The target was the stage 0 sporulation protein A homolog from Orenia metallireducens, and the stretch used here may be only one domain of it. Proteins of this family are response regulators that help control entry into sporulation.

The target sequence was: MIEITNNNVLFVDDEELILAKIERKLNKEDFTMFFANSGREALRILKENEIAVIVIDLSMPKVNGIKLLKMINHDYPDLVKIIFSSYSDSQTMISALYSGDVYHYISKGIVNRDEGYKIEFIPVIKRAIERYNLIKENSRLKKGVIKAGLSLEG

The binder was a 78-residue minibinder that met the target through two helices, helix 1 and helix 2.

The starting binder sequence was: SVEEQIEKVKEQRDQAAVILFQKAKAVLDNKMAQIAAGVDPGEAAAEADAKIEKLKKAHGKISPRLYKKLAKLEAMLQ

Predicted complex (target, then binder):
């Protein structure tokens, strides 16, 4: 069982009503939520906080979401990236996948049906948090082996 | 009803996007596994790009049909 030491989740969407709905639907969950309504605000939060999971809307008019994903993949390679979008054409979705390691895609349309927040949105975020903490634990264990003078290849 | 048909078509459209993502991600994950196993990166990339183009083409046949169907159904509500 992986100990969860970081449960910080950043939601990025230029529609404040969407961010407010996310907060309302997820406020009982055991993870810490950060909200940004622009790419600039998202980058500021990433610089000031250790974020485990980022949930990005690619359709923000003033933010090139593909460029943002490329910067995040370069500067924060362990950050787990989730796309949360109403609809993406095949070109936009494929471009996002080629920009780096995108963990999952969540459709806003599917999430808004029935119990979609409970059945799809929350479980995907929880698995993403587990993935991040596994990545960090593996890095910690690798550093411990090196300090002890052991080589895994050896 | 027409409203029920509209919601079914929207669900089909949204599911098609999820399926495209899942299949394309699997192709790119396999490319990285091949490179890690010693396959030439240029060959692995070319194979992955070809598979992704086939996925885009298949999606391009389905998505416009669903869009046309949705537009017809929404016009019937006028």
């Amino acid at each position: 069982m992986i100990e969860i030491t970081n449960n910080n989740v950043l939601f990025v969407d230029d529609e404040e009503l969407i961010l407010a709905k996310i907060e309302r639907k997820l406020n009982k969950e055991d993870f810490t939520m950060f909200f940004a309504n622009s790419g600039r605000e998202a980058l500021r939060i990433l610089k000031e906080n250790e974020i485990a999971v980022i949930v990005i809307d690619l359709s923000m008019p003033k933010v090139n979401g593909i460029k943002l994903l490329k910067m995040i993949n370069h500067d924060y390679p362990d950050l787990v990236k989730i796309i949360f979008s109403s609809y993406s054409d095949s070109q936009t979705m494929i471009s996002a996948l080629y920009s780096g390691d995108v963990y999952h895609y969540i459709s806003k349309g599917i999430v808004n049906r029935d119990e979609g927040y409970k059945i799809e949105f929350i479980p995907v975020i929880k698995r993403a948090i587990e993935r991040y903490n596994l990545i960090k634990e593996n890095s910690r264990l690798k550093k411990g082996v090196i300090k002890a003078g052991l080589s895994l290849e050896g | 009803s027409v409203e029920e048909q509209i919601e079914k078509v929207k669900e089909q459209r949204d599911q098609a996007a999820v399926i495209l993502f899942q299949k394309a991600k699997a192709v790119l994950d396999n490319k990285m596994a091949q490179i890690a196993a010693g396959v030439d990166p240029g060959e692995a990339a070319a194979e992955a790009d070809a598979k992704i183009e086939k996925l885009k083409k298949a999606h391009g046949k389905i998505s416009p049909r669903l869009y046309k169907k949705l537009a017809k159904l929404e016009a019937m509500l006028q």

The site was a mixed surface. One target helix offered Ser90, Gln91, Met93, Ile94, Leu97 and Tyr98, mostly greasy with a few polar groups. Beside it lay strand residues His104, Tyr105 and Ser107, and loop residues Tyr87, Val102 and Tyr103. Arg113 put a positive charge at one edge. In the starting design, the binder's Phe21 sat among the target's Met93, Leu97, Val102, His104 and Tyr105, while its Glu7 and Asp14 paired with the target's Arg113. Every complex described here was modelled, and every effect on binding was computed from those models, not measured.

Step 1 joined two helix 1 mutations, p.Arg13Tyr/p.Leu20Val. Arg13 had rested on the target's Tyr87, and Leu20 on the target's Ser90 and Met93. Predicted binding was greatly reduced, and the baseline stayed as it was. The model did not settle on a trustworthy placement for the variant, so there were no new contacts to interpret, and the two mutations could not be separated.

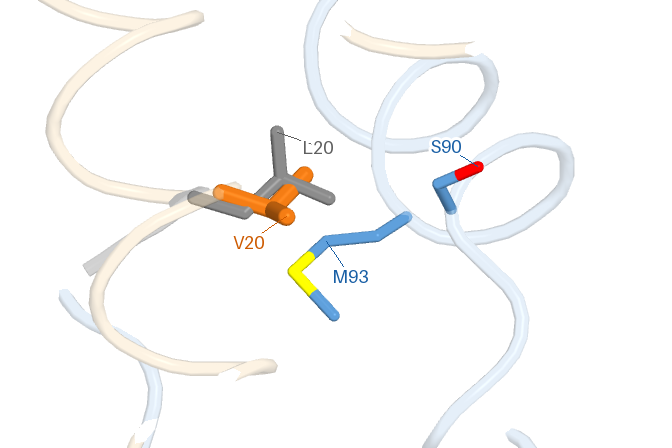
Close-up of p.Leu20Val, with the old side chain in gray, the new one in orange, and the target's Ser90 and Met93 in blue. Dashes in these pictures mark polar contacts in a single prediction; the description keeps to bonds found in a majority of the models.

Step 2 combined p.Asp14Glu/p.Phe21Tyr/p.Lys56Val. Asp14 had made a salt bridge with the target's Arg113 and touched Ile110; Phe21 had filled the greasy pocket described above; Lys56, on helix 2, had hydrogen-bonded to the target's Gln91 and lain against Ile94. Again predicted binding was greatly reduced, and the baseline was kept. With no reliable pose, the cause stayed open. One possibility is that tyrosine's added hydroxyl suited Phe21's largely greasy surroundings poorly.

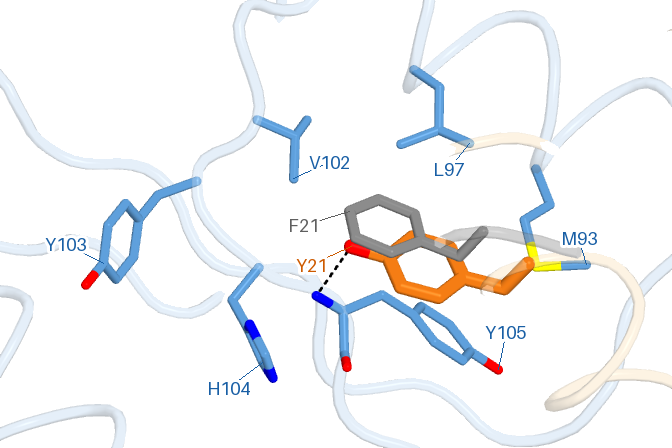
Close-up of p.Phe21Tyr, with the target's Met93, Leu97, Val102, Tyr103, His104 and Tyr105.

In step 3 a single mutation, p.Glu11Arg, reversed a charge on helix 1. Glu11 had only grazed the target's Arg113. Predicted binding was essentially unchanged, so the baseline was retained. Arg11 now lay against Arg113, a like charge, but it also formed a salt bridge with the target's Asp114. The unfavorable and favorable charge pairs may roughly have cancelled.

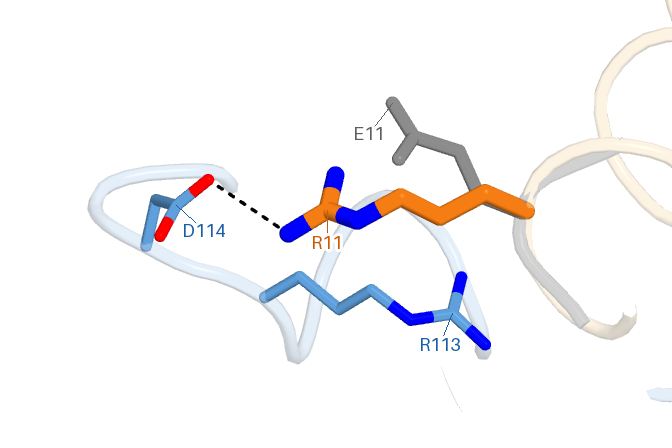
Close-up of p.Glu11Arg, with the target's Arg113 and Asp114.

Step 4 returned to position 13 with p.Arg13Leu alone. The arginine had been resting on the target's Tyr87. Here predicted binding was improved, and Leu13 was carried forward in a new baseline. Leu13 touched the same tyrosine, joined there by the binder's Lys10, and Asp14 gained a hydrogen bond to the target's Ser107. Glu7, however, lost its salt bridge with Arg113. An uncharged, greasy side chain probably suited the tyrosine's ring better than a charged one.

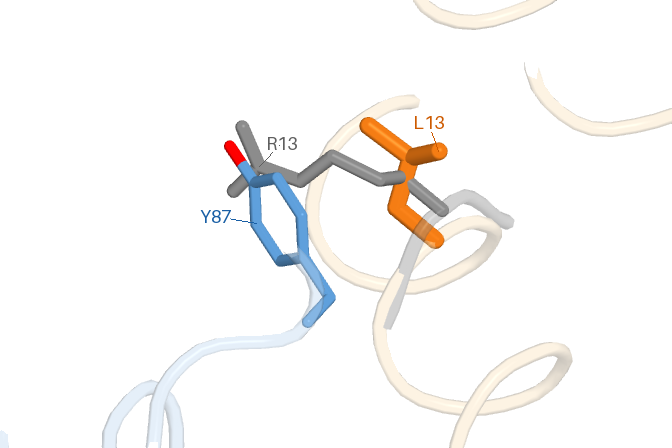
Close-up of p.Arg13Leu, with the target's Tyr87.

Step 5 tested p.Ala24Leu, in the middle of helix 1, where the small alanine had come only lightly near the target's Ile94 and Leu97. Predicted binding was reduced, and Ala24 stayed. Leu24 did touch more of the target, reaching Met93, Ile94 and Leu97, but the binder's Lys25 lost its contact with Leu97. More greasy contact was thus not enough, and the added bulk may have crowded its neighbors.

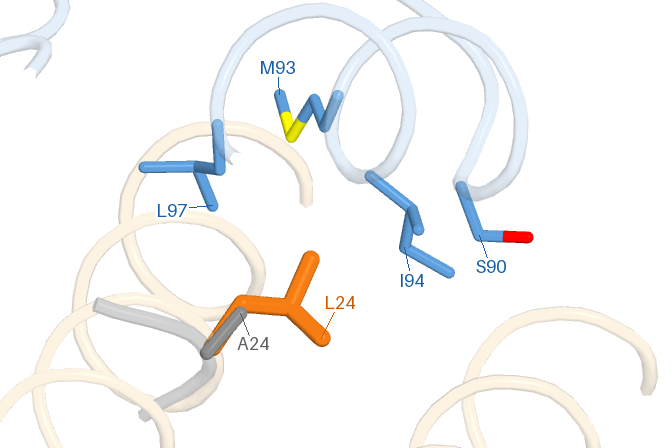
Close-up of p.Ala24Leu, with the target's Ser90, Met93, Ile94 and Leu97.

Step 6 brought together p.Phe21Ser/p.Ala24Met/p.Tyr67Leu. Phe21 was still in its greasy pocket, Ala24 still made only light contact, and Tyr67, on helix 2, lay against the target's Tyr87. The outcome was a large loss: predicted binding was greatly reduced, and none of the three was kept. No dependable pose emerged. Replacing a large aromatic ring with a small polar serine would be expected to empty the pocket, but the other two mutations may have contributed.

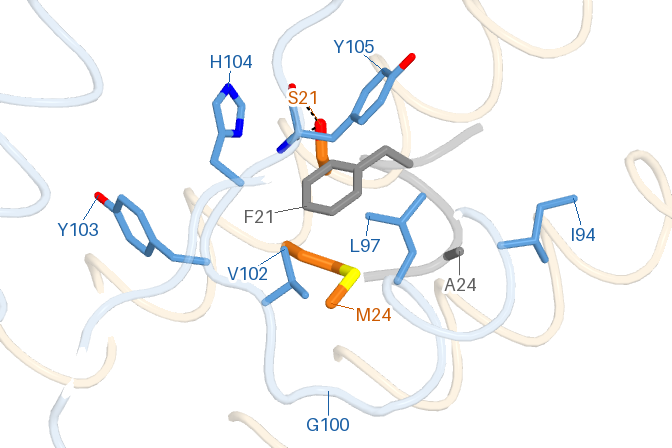
Close-up of p.Phe21Ser and p.Ala24Met, with the target's Ile94, Leu97, Gly100, Val102, Tyr103, His104 and Tyr105.

At step 7 the mutation was p.Asp14Tyr. In the baseline, Asp14 held a salt bridge with the target's Arg113 and a hydrogen bond to Ser107. With tyrosine there, predicted binding was reduced, and Asp14 was retained. Tyr14 touched the target's Tyr105, Ser107 and Glu120 and hydrogen-bonded to Glu120, while the binder's Glu11 took up a salt bridge with Arg113. These gains evidently did not make up for the change, perhaps because position 14 had lost its negative charge beside Arg113.

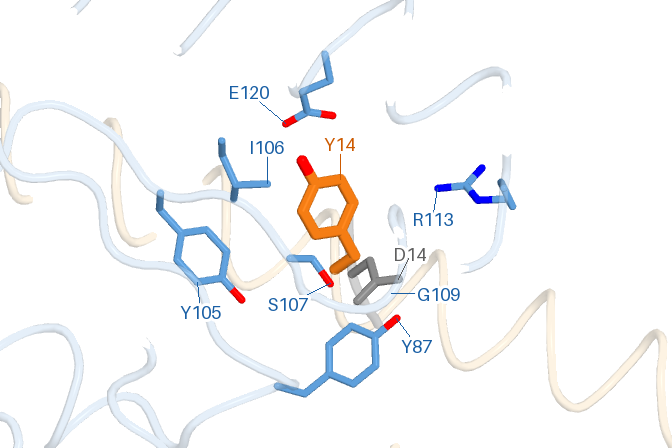
Close-up of p.Asp14Tyr, with the target's Tyr87, Tyr105, Ile106, Ser107, Gly109, Arg113 and Glu120.

Step 8 made three changes along helix 1, p.Glu7Leu/p.Asp14Ile/p.Phe21Ser. Glu7 only skimmed the target's Arg113 in this baseline, whereas Asp14 and Phe21 had the fuller contacts already described. Predicted binding was greatly reduced and the baseline did not move. The variant had no reliable placement. The set removed two negative charges near Arg113 as well as the aromatic ring, and any of these losses could have mattered.

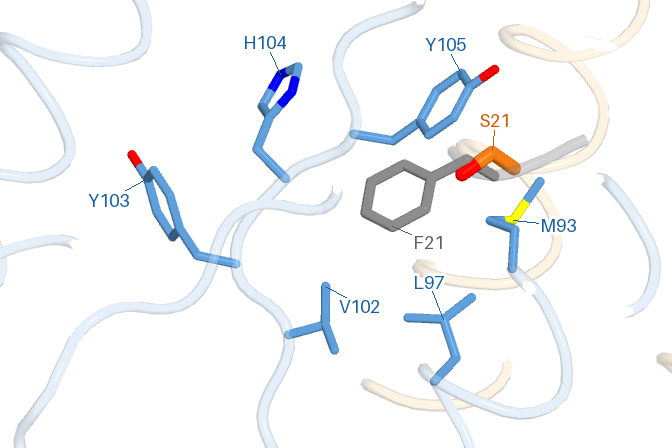
Close-up of p.Phe21Ser, the variant laid onto the earlier design's pose, with the target's Met93, Leu97, Val102, Tyr103, His104 and Tyr105.

Step 9 was p.Glu7Asp/p.Asp14Leu/p.Lys56Leu. Glu7 was near the target's Arg113, Asp14 was bound to Arg113 and Ser107, and Lys56 made slight contact with Gln91. The model gave no credible pose, and predicted binding was greatly reduced, leaving the baseline in place. Leucine at position 14 could neither pair with Arg113 nor hydrogen-bond to Ser107 through its side chain, a likely though unisolated part of the loss.

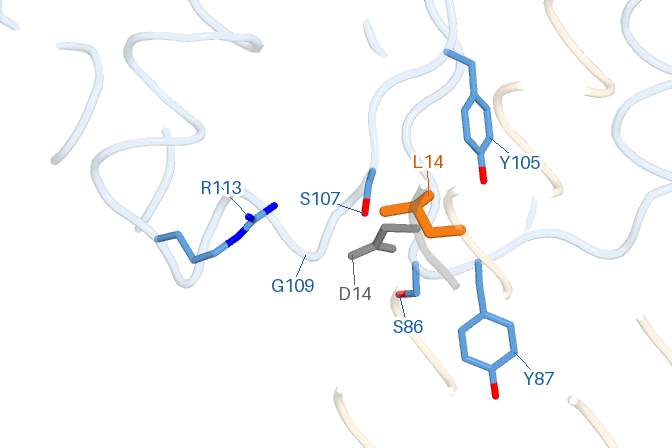
Close-up of p.Asp14Leu, with the target's Ser86, Tyr87, Tyr105, Ser107, Gly109 and Arg113.

Step 10 revisited position 24 with a smaller addition, p.Ala24Val, where alanine still made only light contact with the target's Ile94 and Leu97. Predicted binding was essentially unchanged, so alanine remained in the baseline. Val24 rested on both residues, and Glu7 regained its salt bridge with Arg113, but Asp14 lost its packing against Ser107. Valine, being smaller than leucine, probably fitted with less crowding.

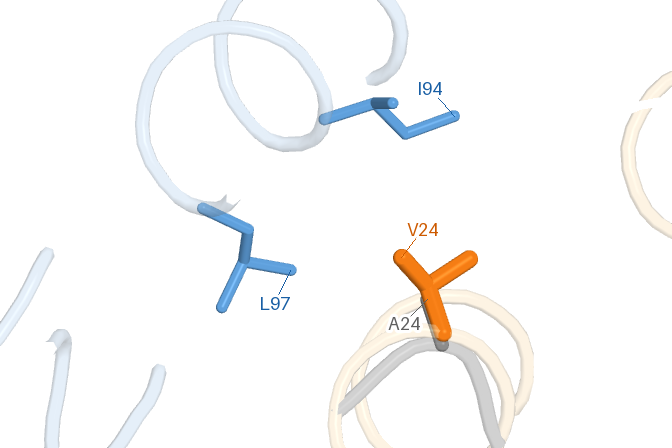
Close-up of p.Ala24Val, with the target's Ile94 and Leu97.

Step 11 shortened a helix 2 side chain through p.Lys56Ser. Lys56 had made only marginal contact with the target's Gln91. No real change followed: predicted binding stayed about level, and Lys56 was kept. Ser56 touched Gln91 just as lightly. Small shifts elsewhere included a contact between the binder's His59 and the target's Ser90. The lysine side chain had been doing little there, so little was probably lost.

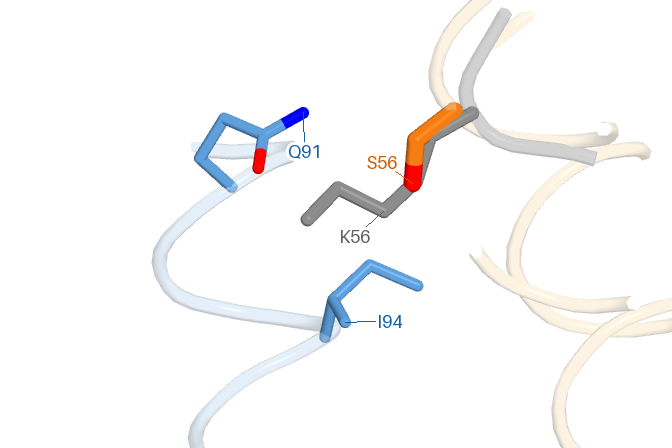
Close-up of p.Lys56Ser, with the target's Gln91 and Ile94.

Step 12 grouped p.Val18Leu/p.Ser63Thr/p.Tyr67Phe. Val18 had rested on the target's Tyr105, Ser63 had no steady contact with the target, and Tyr67 had lain against Tyr87. Predicted binding was improved, and all three mutations entered the baseline. Leu18 and Phe67 kept the same partners, Thr63 still touched nothing steadily, and Glu7 recovered its salt bridge with Arg113. That charge pair may have helped, but the gain belonged to the set, and no single mutation could be credited.

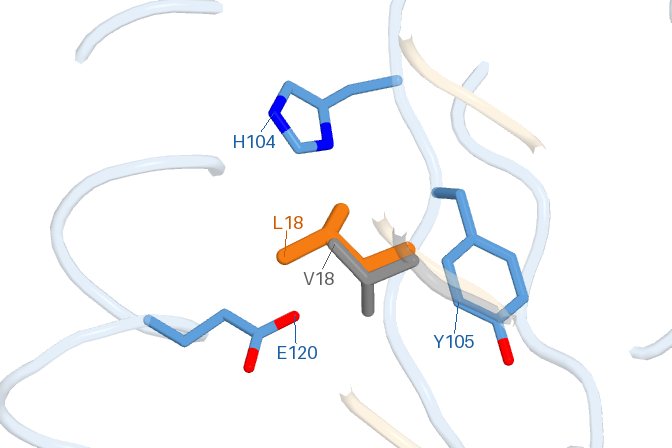
Close-up of p.Val18Leu, with the target's His104, Tyr105 and Glu120.

Step 13 paired p.Glu11Met/p.Leu20Ala. Glu11 now lay against the target's Arg113, and Leu20 against Met93 and Ile94. Predicted binding was greatly reduced, and both original residues stayed. Met11 still touched Arg113, but Ala20 reached only Ile94, and Phe21 lost its contacts with the target's Ile83 and Val102. The smaller alanine probably left part of the greasy surface uncovered, though the pair alone could not prove it.

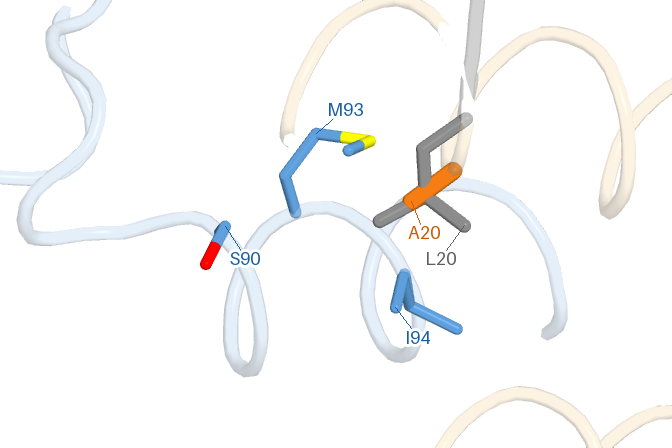
Close-up of p.Leu20Ala, with the target's Ser90, Met93 and Ile94.

Step 14 placed two large aromatics on helix 1 with p.Leu13Tyr/p.Ala17Tyr. Leu13 had rested on the target's Tyr87, and Ala17 on Tyr87 and Tyr105. Despite many new contacts, predicted binding was greatly reduced, and the baseline held. Tyr13 hydrogen-bonded to Tyr87, and Tyr17 reached Ser88, Asp89 and Met93. Meanwhile Glu7 lost its salt bridge with Arg113, and Asp14 its packing on Ser107. The extra bulk may have disturbed these neighboring contacts.

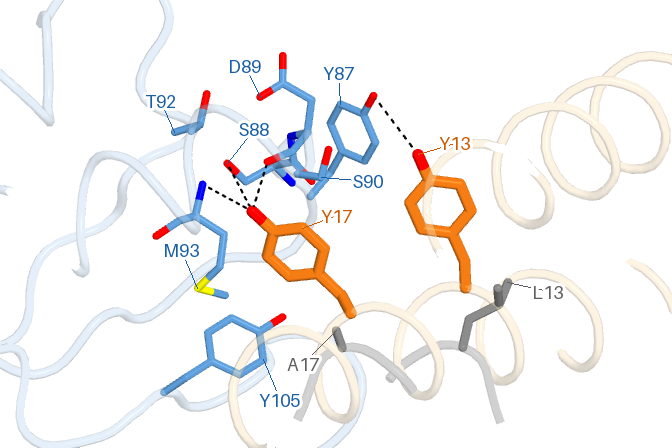
Close-up of p.Leu13Tyr and p.Ala17Tyr, with the target's Tyr87, Ser88, Asp89, Ser90, Thr92, Met93 and Tyr105.

Step 15 combined p.Ala24Val/p.Ile52Val. Ala24 was again only close to the target's Ile94 and Leu97, while Ile52, on helix 2, rested on Tyr98. Predicted binding was improved, and both valines were carried forward. Val24 lay against Leu97, and Val52 kept Tyr98. Other contacts were both gained and lost, so they did not clearly explain the gain. Because p.Ala24Val alone had earlier changed little, p.Ile52Val or the pairing may have mattered, although the baseline had also changed since then.

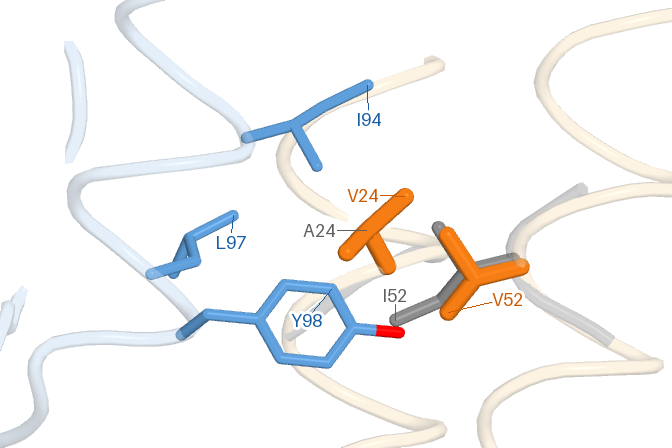
Close-up of p.Ala24Val and p.Ile52Val, with the target's Ile94, Leu97 and Tyr98.

Step 16 changed two charged residues, p.Glu7His/p.Lys25Glu. Glu7 held a salt bridge with the target's Arg113; Lys25 lay along Leu97 and Tyr103, and its side chain hydrogen-bonded to the backbone of Val102. Predicted binding was greatly reduced, so neither was adopted. His7 had no steady contact, and Glu25 kept only a slight one with Leu97. The likely cost was the loss of both polar anchors, in shares that could not be told apart.

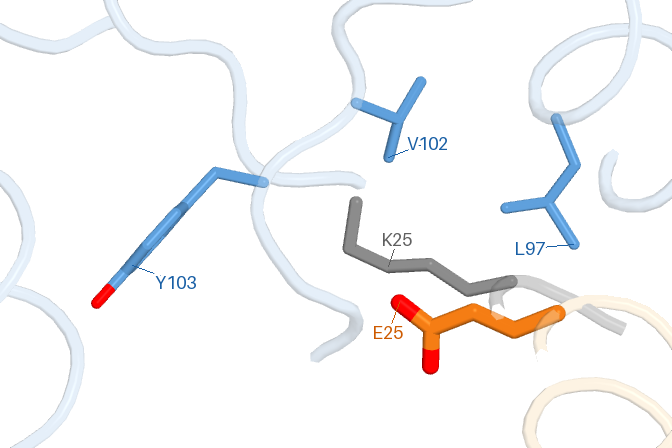
Close-up of p.Lys25Glu, with the target's Leu97, Val102 and Tyr103.

Step 17 tried p.Glu11Met by itself. In this baseline Glu11 packed against the target's Arg113 and formed a salt bridge with it. Even so, predicted binding was essentially unchanged, and Glu11 was retained. Met11 merely brushed Arg113, which still had Glu7 and Asp14 as partners; that may be why the loss was tolerated. The result also suggested that p.Leu20Ala had caused most of the harm in step 13, with the caution that the baselines differed.

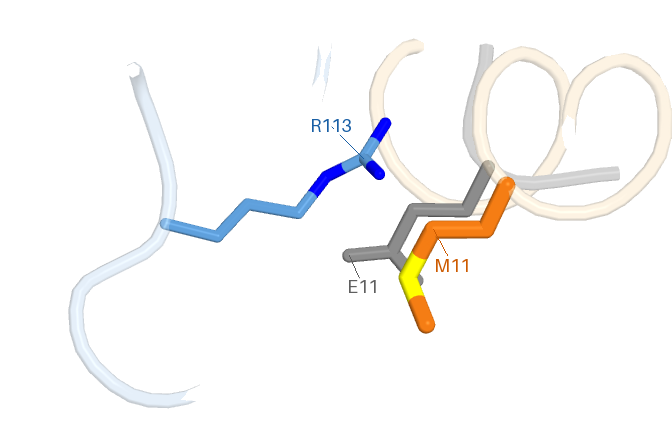
Close-up of p.Glu11Met, with the target's Arg113.

Step 18 was p.Leu13Pro/p.Lys25Glu. Leu13 rested on the target's Tyr87, and Lys25 had the same contacts as in step 16. Predicted binding was greatly reduced, the baseline was unchanged, and the pose was too uncertain to read. Proline commonly disrupts a helix when placed within one, and the charge reversal at position 25 may have added to the damage.

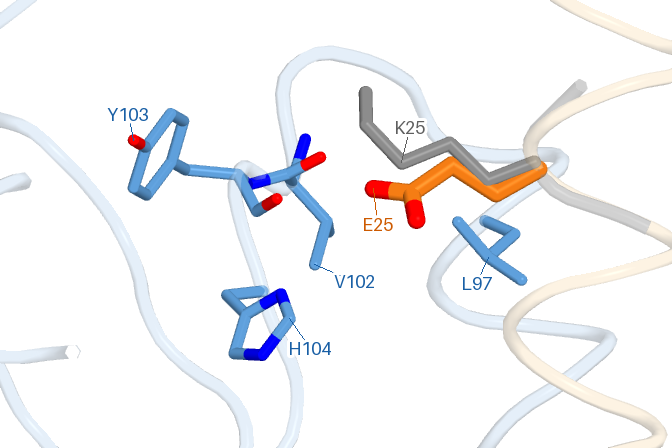
Close-up of p.Lys25Glu, the variant laid onto the earlier design's pose, with the target's Leu97, Val102, Tyr103 and His104.

Step 19 assembled p.Lys10Gln/p.Leu13Arg/p.Leu28Ala. Lys10 and Leu13 both lay against the target's Tyr87, and Leu28 against Leu97 and Tyr98. Predicted binding was greatly reduced, and the baseline stood. No firm pose was available. Trimming Leu28 to alanine would be expected to remove greasy contact, while p.Leu13Arg undid the change that had helped in step 4; their separate effects remained unknown.

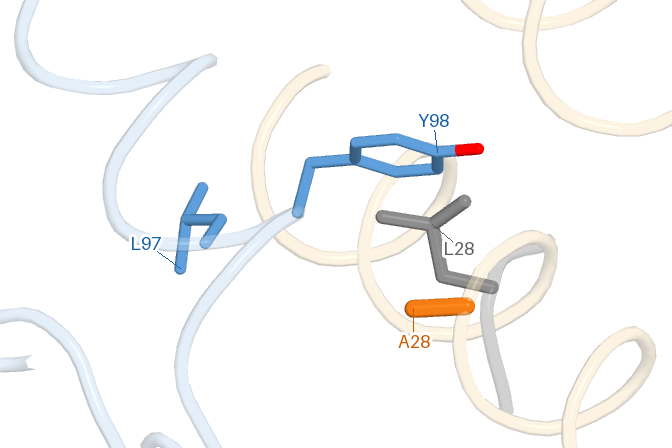
Close-up of p.Leu28Ala, with the target's Leu97 and Tyr98.

The best design overall was therefore the baseline from step 15, carrying p.Arg13Leu/p.Val18Leu/p.Ala24Val/p.Ile52Val/p.Ser63Thr/p.Tyr67Phe. Its predicted binding was greatly improved over the starting design, and its modelled interface was confident.

The final binder sequence was: SVEEQIEKVKEQLDQAALILFQKVKAVLDNKMAQIAAGVDPGEAAAEADAKVEKLKKAHGKITPRLFKKLAKLEAMLQ

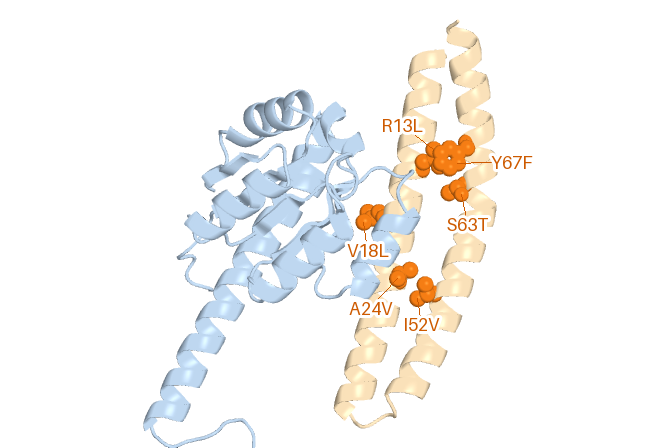
The whole final complex, with the target in pale blue, the binder in pale orange, and the side chains that differ from the start as orange spheres.

Taken together, the predictions favored a binder whose helix 1 carried most of the interface. At its center, the target's greasy surface appeared to want Phe21, flanked by Leu20 and Leu28. Serine or tyrosine at 21, valine or alanine at 20, and alanine at 28 appeared only in combinations with greatly reduced predicted binding, so the case for each original residue was suggestive, strongest perhaps for Leu20.

Toward the target's Tyr87, position 13 favored leucine over arginine, the clearest single gain; tyrosine and proline there fared badly, but only alongside other mutations. Phe67 also suited this tyrosine, within a set that helped. Position 24 called for modest size: valine was tolerated alone and was part of a gain, whereas leucine reduced predicted binding. Val52, against the target's Tyr98, came in with that same gain.

Around the target's Arg113, the predictions favored negative charge, above all Asp14, whose replacement by tyrosine alone was harmful. Glu7 probably helped, though it was never tested alone. Position 11 was forgiving, accepting arginine or methionine with little change. Lys25 was best left positive, since glutamate appeared only in two pairs that failed badly. Lys56 tolerated serine, so it seemed a minor contributor. The main things to avoid were polar or undersized side chains in the greasy center, lost negative charge at position 14, and added bulk where the helix already sat close. Extra contacts alone did not ensure better predicted binding.